Changing an antibody against an SCP2 domain protein, step by step

The target is an SCP2 domain-containing protein from Candidatus Marsarchaeota group 2.

Target sequence: MAVFPSPEWLDNYVEALNSDPEFSRSTKGWVWVILFIVEEDGSKHSPGFLIEIADGVCRGHKYYVDAGSVNSPYRIWGPRQAWLDLIQGRIDPTKALGQGRIHVSANQATLGRFVETAKTLLSCLAAVQSDT

Starting antibody Fv, with its heavy chain (HC) and light chain (LC) each numbered sequentially: VH: QLQLQESGPGLVKPSETLTLTCTVSGGSISRGLDFWVWIRQPPGKGLEWIGHIHYRGNTQYNPSLKSRVTVSVDTSKNQFSLKLNSVAATDTALYYCARERTTTSLNGMNIWGQGTLVTVSS VL: QSALTQPASVSGSPGQSITISCTGTSSDIGGTDYVSWYQQHPGKAPELMIYKVSNRPSGVSDRFSGSKSGNTASLTISGLQAEDEADYYCSSIKFALVTVFGGGTKLTVL

Structure prediction before any mutation:
Amino acid sequence: MAVFPSPEWLDNYVEALNSDPEFSRSTKGWVWVILFIVEEDGSKHSPGFLIEIADGVCRGHKYYVDAGSVNSPYRIWGPRQAWLDLIQGRIDPTKALGQGRIHVSANQATLGRFVETAKTLLSCLAAVQSDT
Amino acid sequence: QLQLQESGPGLVKPSETLTLTCTVSGGSISRGLDFWVWIRQPPGKGLEWIGHIHYRGNTQYNPSLKSRVTVSVDTSKNQFSLKLNSVAATDTALYYCARERTTTSLNGMNIWGQGTLVTVSS
Amino acid sequence: QSALTQPASVSGSPGQSITISCTGTSSDIGGTDYVSWYQQHPGKAPELMIYKVSNRPSGVSDRFSGSKSGNTASLTISGLQAEDEADYYCSSIKFALVTVFGGGTKLTVL
């Protein structure tokens, strides 16, 4: 069990993604580089992590103490509490996105596809044993 | 303690299919953060990445070889395999298998087999 | 066919520092953090020395260091020793997450 967010937690999350057949199916045929940002109240810096997906598998991941300076055209972000609610199964990904508790950013041509990818990524959060 | 061992023919005739198997011992091939890699090295030349497979079956291949190569995995035998079709003399090389691990504290092909020489000759 | 350019050979004397370069493009060196270095002694399998540009796996001497500037990655070996005589390969992960190796550099210790 690892503290959310942390490098160890991120290793566990990627292992869960790569063990999930739905993740494999939904990302097959695509290349994604996605920045996750965990916004914290009163903090100068927000932690985050980058994952790199190719053809149904996450091939690389990186933890950042400060995600604010990291560039990616594909981003998923929201306040820490929204992430905790997803991890603990208190809200599902579709509701989190629809209620504006979690946000996505993508270039215009791929936004719809990215929203579907984001839902898959967020659904795997509940499979990760997390110390909050 | 994880060890990899390549096996297969040392001699293959031109136009035939080369098949190699890598047996993984001392650990499981079914790891979400691991990738199982084939690399080759022609005599006196450099390393060439062939491709890799994840235990769930996902593959990526060197574009220059993609039309001839297939990598497969058999999790019940703790093995992964390389098939290279329509071989020619230029496919003569030392063939390695490797484990690539991807974690926040380690990234790369950090465990290699000893290599097996394959000669393509009539 | 290597997409990454390394010098064919470098040499140095015991105790000196040497640097091996690995030059690519923005898609394979400049724009990625997934640059690695491998050491290969004659007749042996390669060994991972550096990953993600500048990190050392457990057990690799701190005499080995890595860096990147623009489209060029560098491996530096300080305090050169006879056992450092080997071939050295850089690698990177390109867009679509395929791996590429450099052509290799033979290091001779005089």

All structures and outcomes here are computed predictions, unverified by measurement.

Problem. The first step pairs HC T104S with LC I93L. HC Thr104, in CDR-H3, rests against target Pro7 and Asp11 and hydrogen-bonds to Asp11 through both backbone and side chain. LC Ile93, in CDR-L3, only grazes target Arg59. True or false: the pair would boost predicted affinity.

Solution. True, predicted affinity goes up, and this variant becomes the running best. HC Ser104 keeps the hydrogen bonds and the Pro7 contact, though it no longer presses against Asp11, while LC Leu93 settles against target Arg59. Leucine's different branching may suit the arginine's long side chain, but neither change can be credited alone.

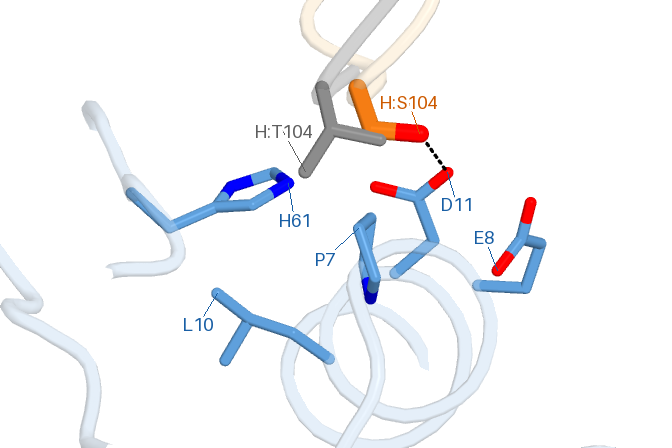
HC T104S near target Pro7 and Asp11, with the old side chain gray, the new one orange and target residues blue. Each close-up shows one of several predicted models, with close polar atoms joined by dashes; the discussion ignores those that don't recur across predictions.

Problem. HC F35L replaces a CDR-H1 phenylalanine that lies against target Val57 and Arg59. Is this variant predicted to strengthen or weaken binding?

Solution. It is predicted to weaken it greatly, and Phe35 stays. The model cannot place the variant reliably, so there are no new contacts to read. A broad, flat ring probably covers this part of the target strand in a way that leucine cannot.

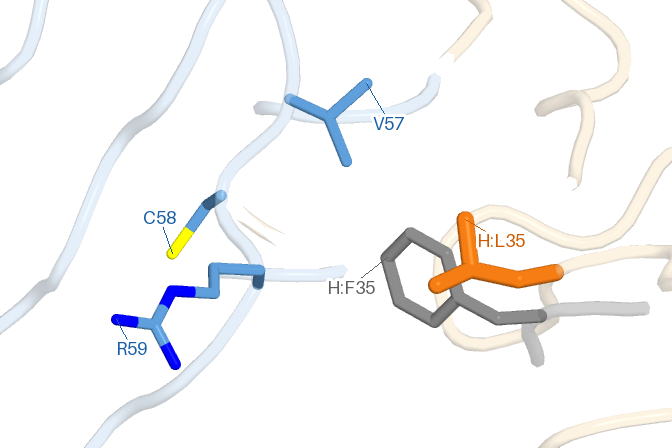
HC F35L beside target Val57, Cys58 and Arg59.

Problem. HC G32S adds a small polar side chain in CDR-H1, where the glycine backbone hydrogen-bonds to target Asn18. Is it something you would regret ordering, binding-wise?

Solution. Probably; predicted binding gets worse, and the change is dropped. Ser32 keeps the backbone bond, touches target Glu15 and Asn18, and hydrogen-bonds to target Ser19. However, HC Leu33, His54 and Arg56 lose contact with target Asp11, Asn18 and Pro21, respectively. Satisfying the hydroxyl may shift the neighboring loops, costing more than the new bond gains.

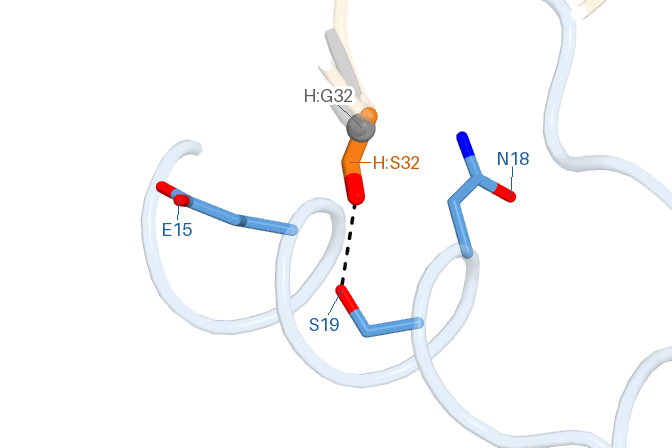
HC G32S beside target Glu15, Asn18 and Ser19.

Problem. LC D33Y puts tyrosine in place of a CDR-L1 aspartate that forms a salt bridge with target Lys62. True or false: this would raise modelled affinity.

Solution. False; modelled affinity goes down, so Asp33 remains. Tyr33 finds no lasting partner, and neighboring LC Tyr34 loses its packing with target Glu52 and Gly60 and its hydrogen bond to the target His61 backbone. The charge pair probably helps hold this whole stretch of loop in position.

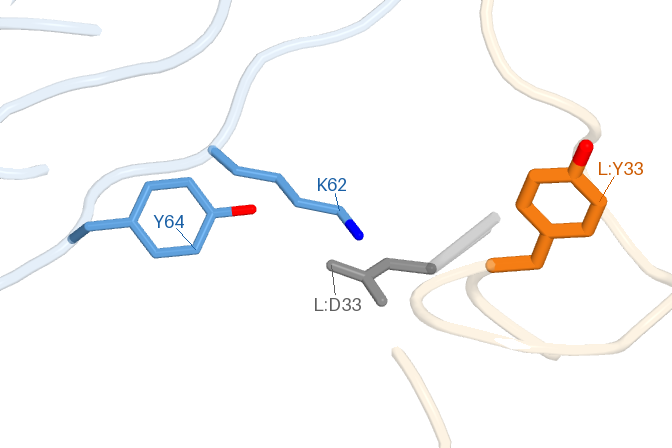
LC D33Y with target Lys62 and Tyr64.

Problem. HC G32H brings an imidazole ring to the CDR-H1 position whose backbone bonds to target Asn18. Should we expect stronger or weaker binding?

Solution. Much weaker binding is predicted, and the running best stands. No dependable bound arrangement emerges. Histidine is probably too bulky for a position so close to the target helix.

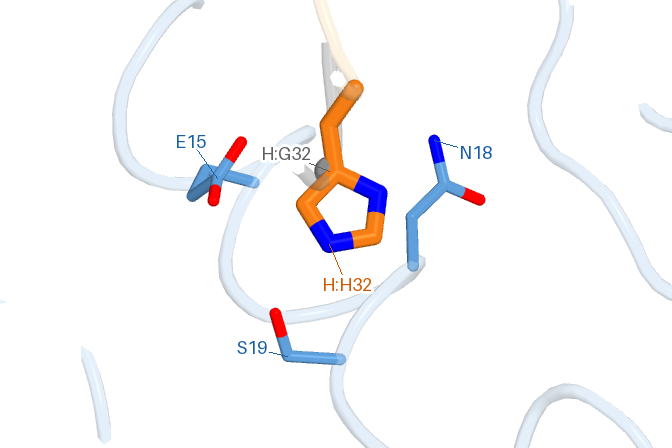
HC G32H near target Glu15, Asn18 and Ser19.

Problem. HC T102S removes a methyl group from a CDR-H3 threonine that brushes target Arg59 and His61. Would you regret ordering it?

Solution. Not really; predicted binding is about the same, and the running best keeps Thr102. Ser102 hydrogen-bonds to the backbone of target Arg59, and the LC Leu97 backbone also gains a bond to that arginine, but HC Glu100 loses its salt bridge to it. The gains and the loss may cancel.

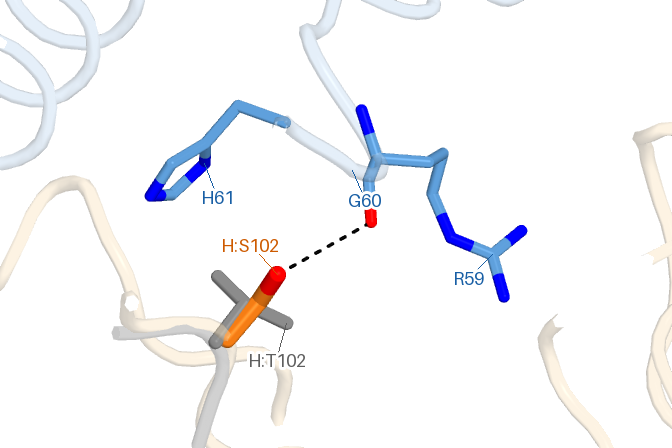
HC T102S beside target Arg59, Gly60 and His61.

Problem. LC F95I swaps an aromatic side chain for a branched one in CDR-L3, where the phenylalanine makes only glancing contact with target Val31. True or false: this would boost computed affinity.

Solution. False; computed affinity stays about level, and the change is not kept. Ile95 has no consistent contact with the target. The ring seems to contribute little, so there is little to lose.

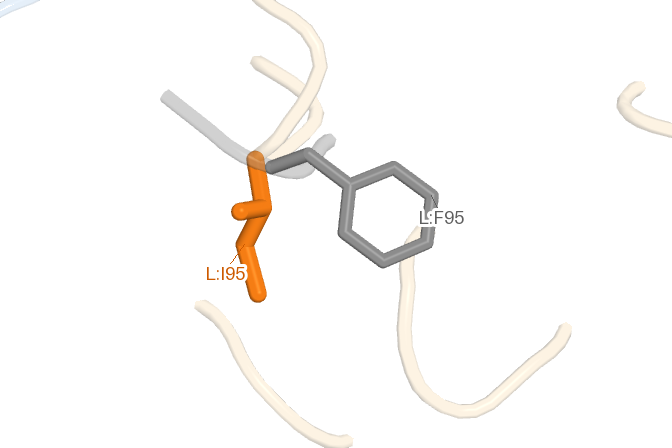
LC F95I, with no target residue close enough to be drawn.

Problem. This step combines HC G32A with HC E100D. The Gly32 backbone bonds to target Asn18, while Glu100, in CDR-H3, forms a salt bridge with target Arg59. Is the pair predicted to strengthen or weaken binding?

Solution. It is predicted to weaken it sharply, and the pair is set aside. The modelled complex is too uncertain to show contacts. Aspartate keeps the charge but is one carbon shorter and may not reach the arginine, while alanine adds bulk near the helix. This step alone cannot separate the two effects.

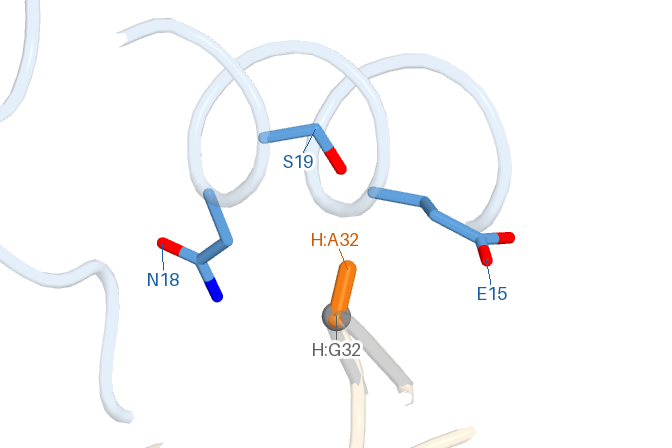
HC G32A, with the variant laid onto the earlier design's pose, near target Glu15, Asn18 and Ser19.

Problem. HC S104G removes the side chain of the CDR-H3 serine that touches target Pro7 and bonds to target Asp11 through its hydroxyl and backbone. Is this an order you would regret?

Solution. Probably; predicted binding gets far worse, so Ser104 stays. The variant has no trustworthy placement on the target. Glycine offers the aspartate no hydroxyl and makes a loop more flexible, and either effect could undo this anchor.

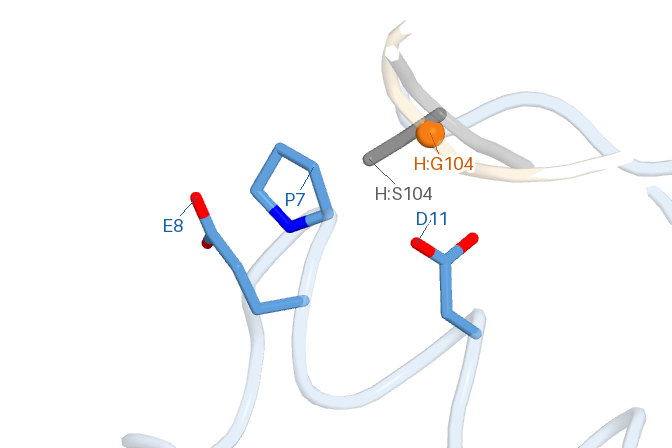
HC S104G, laid onto the earlier design's pose, with target Pro7, Glu8 and Asp11.

Problem. LC L97M puts a longer, unbranched side chain in CDR-L3, where leucine leans on target Val31. True or false: predicted affinity would rise.

Solution. False; predicted affinity holds roughly steady, and Leu97 is retained. Met97 only skims target Val31, Ala54 and Arg59, and LC Tyr34 no longer sits snugly against target Glu52. The looser fit seems to cost little, suggesting some tolerance for hydrophobic shape here.

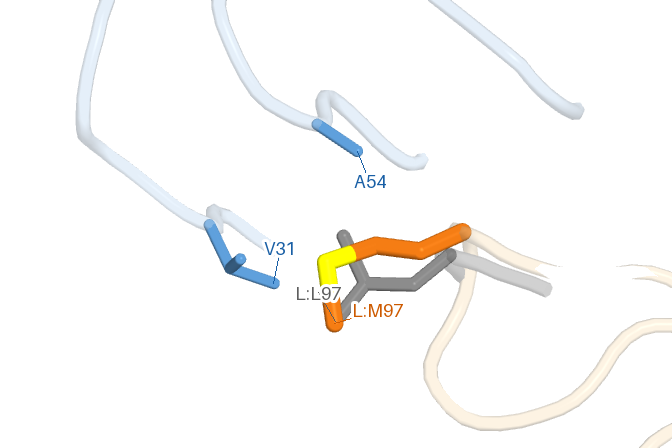
LC L97M beside target Val31 and Ala54.

Problem. HC G32A now comes alone, adding a methyl group where the glycine backbone bonds to target Asn18. Is it predicted to strengthen or weaken binding?

Solution. It is predicted to strengthen it, and Ala32 joins the running best. The backbone bond survives, and the alanine nestles against target Glu15 and Asn18. A methyl seems to fill a small space without histidine's bulk or serine's need for a polar partner. This also points to HC E100D as the damaging member of the earlier pair.

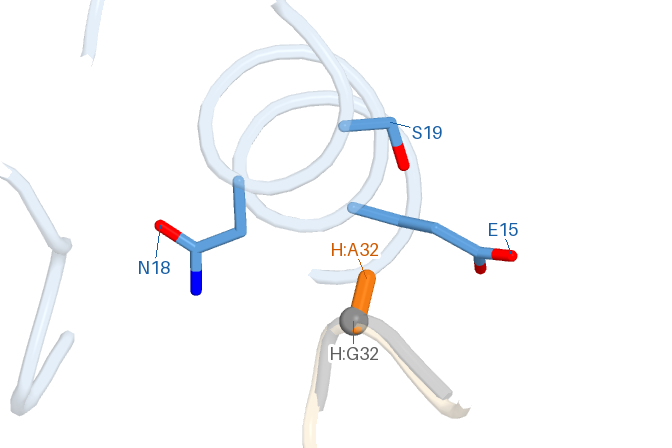
HC G32A beside target Glu15, Asn18 and Ser19.

Problem. HC S104R places a long, positive side chain where serine contacts target Pro7 and hydrogen-bonds to target Asp11. Would you regret ordering it, binding-wise?

Solution. Probably; modelled binding is far worse, and the change is rejected. No convincing complex forms in the model. Although arginine could pair with aspartate in principle, this close approach to the helix probably needs a short side chain with a hydroxyl.

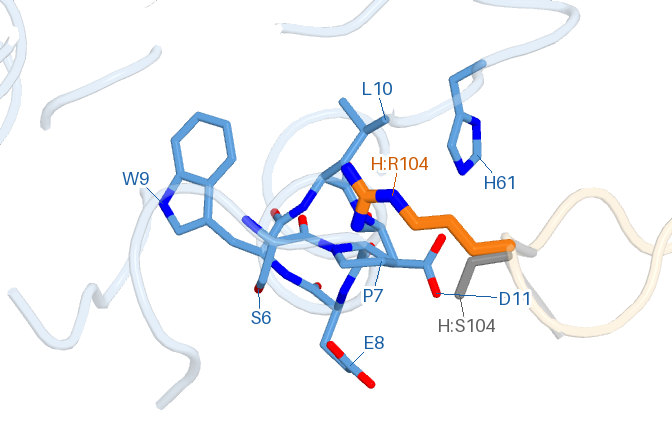
HC S104R, laid onto the earlier design's pose, among target residues including Pro7, Glu8, Asp11 and His61.

Problem. LC A96L enlarges a CDR-L3 alanine that lies just within reach of target Val31, Glu52, Ala54 and Arg59. True or false: this would boost predicted affinity.

Solution. True, predicted affinity goes up, and Leu96 enters the running best. It fits against target Glu52, to which LC Tyr34 gains a hydrogen bond, and HC Ser104 gains one to the target Pro7 backbone. Meanwhile HC Asn58 loses its bond to target Ser24, and LC Leu97 leaves target Val31. Leucine probably fills spare room over the target strands, outweighing those losses.

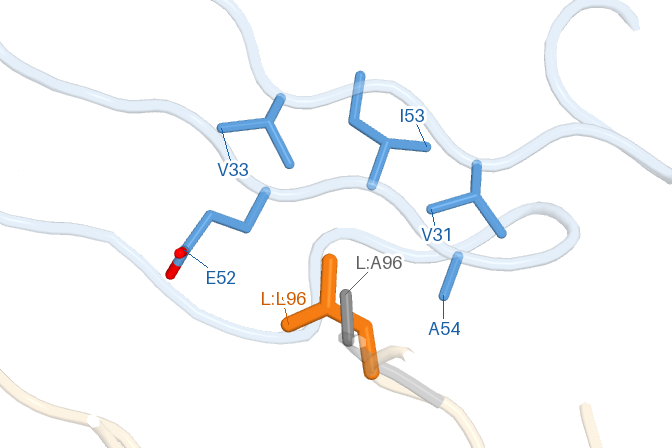
LC A96L with target Val31, Val33, Glu52, Ile53 and Ala54.

Problem. HC E100Q substitutes a neutral amide for the CDR-H3 carboxylate that pairs with target Arg59. Should we expect binding to strengthen or weaken?

Solution. It is predicted to weaken severely, so Glu100 stays. The model finds no reliable way to seat the antibody. Glutamine keeps the length without the charge, and aspartate kept the charge without the length, so the position appears to need both.

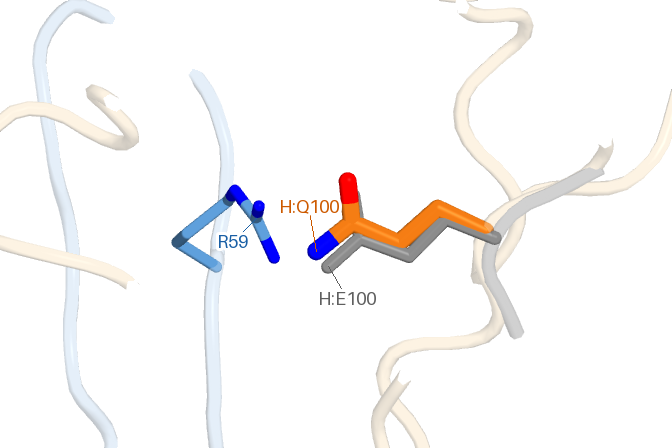
HC E100Q, laid onto the earlier design's pose, with target Arg59.

Problem. This step joins HC S104R to LC Y34F. HC Ser104 hydrogen-bonds to target Asp11 and the Pro7 backbone. LC Tyr34, in CDR-L1, lies against target Glu52 and Lys62 and bonds to Glu52 and the His61 backbone. Would you regret ordering the pair?

Solution. Probably; predicted binding is far worse, and neither change is kept. The bound structure is too uncertain to interpret. Phenylalanine lacks tyrosine's hydrogen-bonding hydroxyl, but HC S104R is already very damaging alone, so the cost of LC Y34F, if any, is unknown.

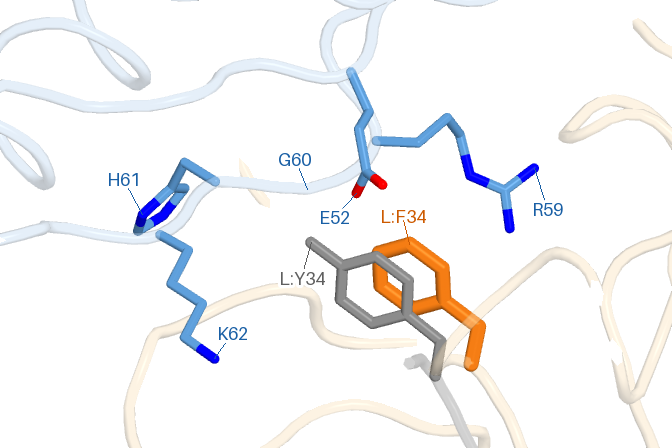
LC Y34F near target Glu52, Arg59, Gly60, His61 and Lys62.

Problem. HC H54T puts a smaller residue in CDR-H2, where histidine rests on target Asn18 and Val57. True or false: this would increase computed affinity.

Solution. False; computed affinity stays about level, and His54 remains. Thr54 makes no persistent contact. HC His52 also parts from target Arg59, HC Asn58 loses its bond to the target Asp55 backbone, and LC Asp33 loses its salt bridge to target Lys62. The contacts do not explain why so little changes overall.

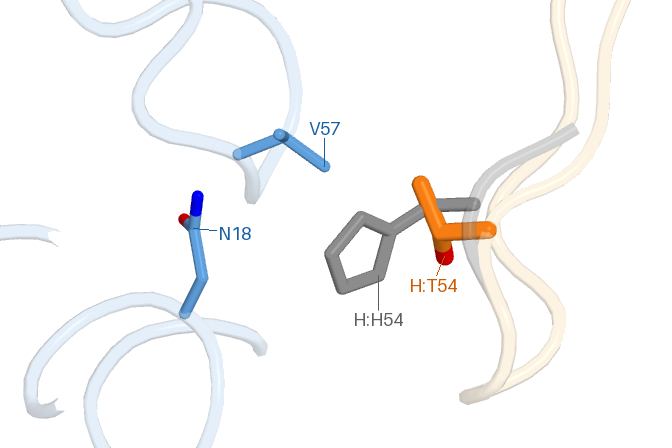
HC H54T beside target Asn18 and Val57.

Problem. HC T102N introduces an amide at the CDR-H3 threonine that lightly touches target Arg59 and His61. Is it predicted to strengthen or weaken binding?

Solution. Neither; predicted binding stays about the same, and the running best is unchanged. Asn102 hydrogen-bonds to the target Arg59 backbone, while HC Ser104 loses its bond to the target Pro7 backbone. As with serine here, a local gain seems to be offset elsewhere.

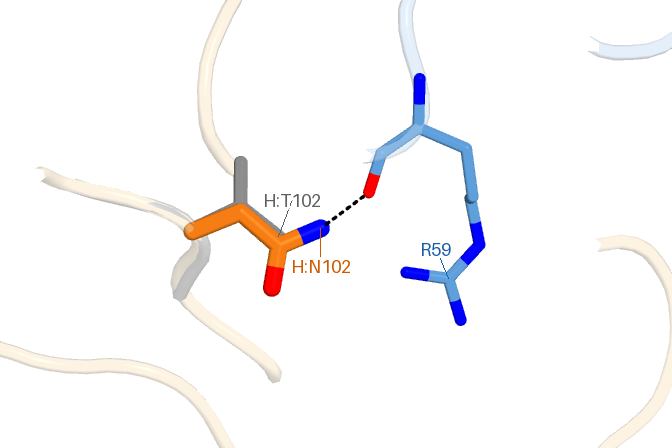
HC T102N beside target Arg59.

The best design overall carries HC G32A, HC T104S, LC I93L and LC A96L. It is predicted to bind far better than the start, and its interface is modelled with confidence.

Final sequence: VH: QLQLQESGPGLVKPSETLTLTCTVSGGSISRALDFWVWIRQPPGKGLEWIGHIHYRGNTQYNPSLKSRVTVSVDTSKNQFSLKLNSVAATDTALYYCARERTTSSLNGMNIWGQGTLVTVSS VL: QSALTQPASVSGSPGQSITISCTGTSSDIGGTDYVSWYQQHPGKAPELMIYKVSNRPSGVSDRFSGSKSGNTASLTISGLQAEDEADYYCSSLKFLLVTVFGGGTKLTVL

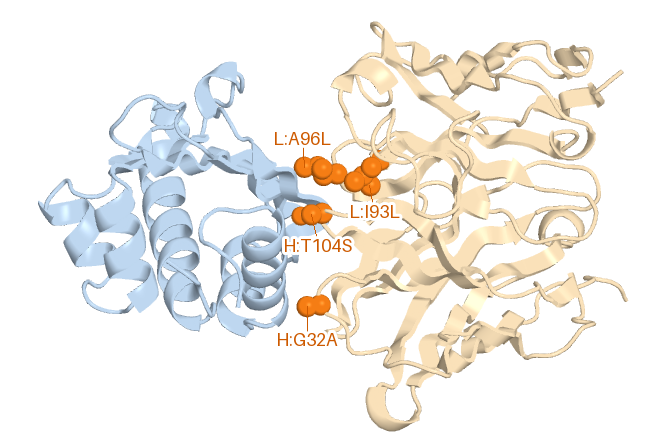
The whole final complex, with the target pale blue, the binder pale orange and side chains that differ from the start as orange spheres.

The predictions favor a binder that grips both the target's first helix and the strands around Arg59. On the helix, they favor small residues: serine at HC 104 to hydrogen-bond with target Asp11, and alanine at HC 32 to fit against target Glu15 and Asn18. HC Leu33 covers the helix between them.

At target Arg59, they favor the charge and reach of HC Glu100 and the aromatic ring of HC Phe35. LC Leu93 also lies against this arginine, though its benefit is seen only together with HC T104S. Further across the strands, they favor a larger hydrophobic residue, leucine, at LC 96 against target Glu52, and an acid at LC 33 facing target Lys62, with LC Tyr34 hydrogen-bonding alongside.

The predictions argue against serine or histidine at HC 32, glycine or arginine at HC 104, leucine at HC 35, tyrosine at LC 33, and shortening or neutralizing HC Glu100. The changes tried at HC 54, HC 102, LC 95 and LC 97 make little predicted difference. Overall, filling small gaps with nonpolar side chains fares better than adding a polar group whose new hydrogen bond comes at the expense of contacts elsewhere.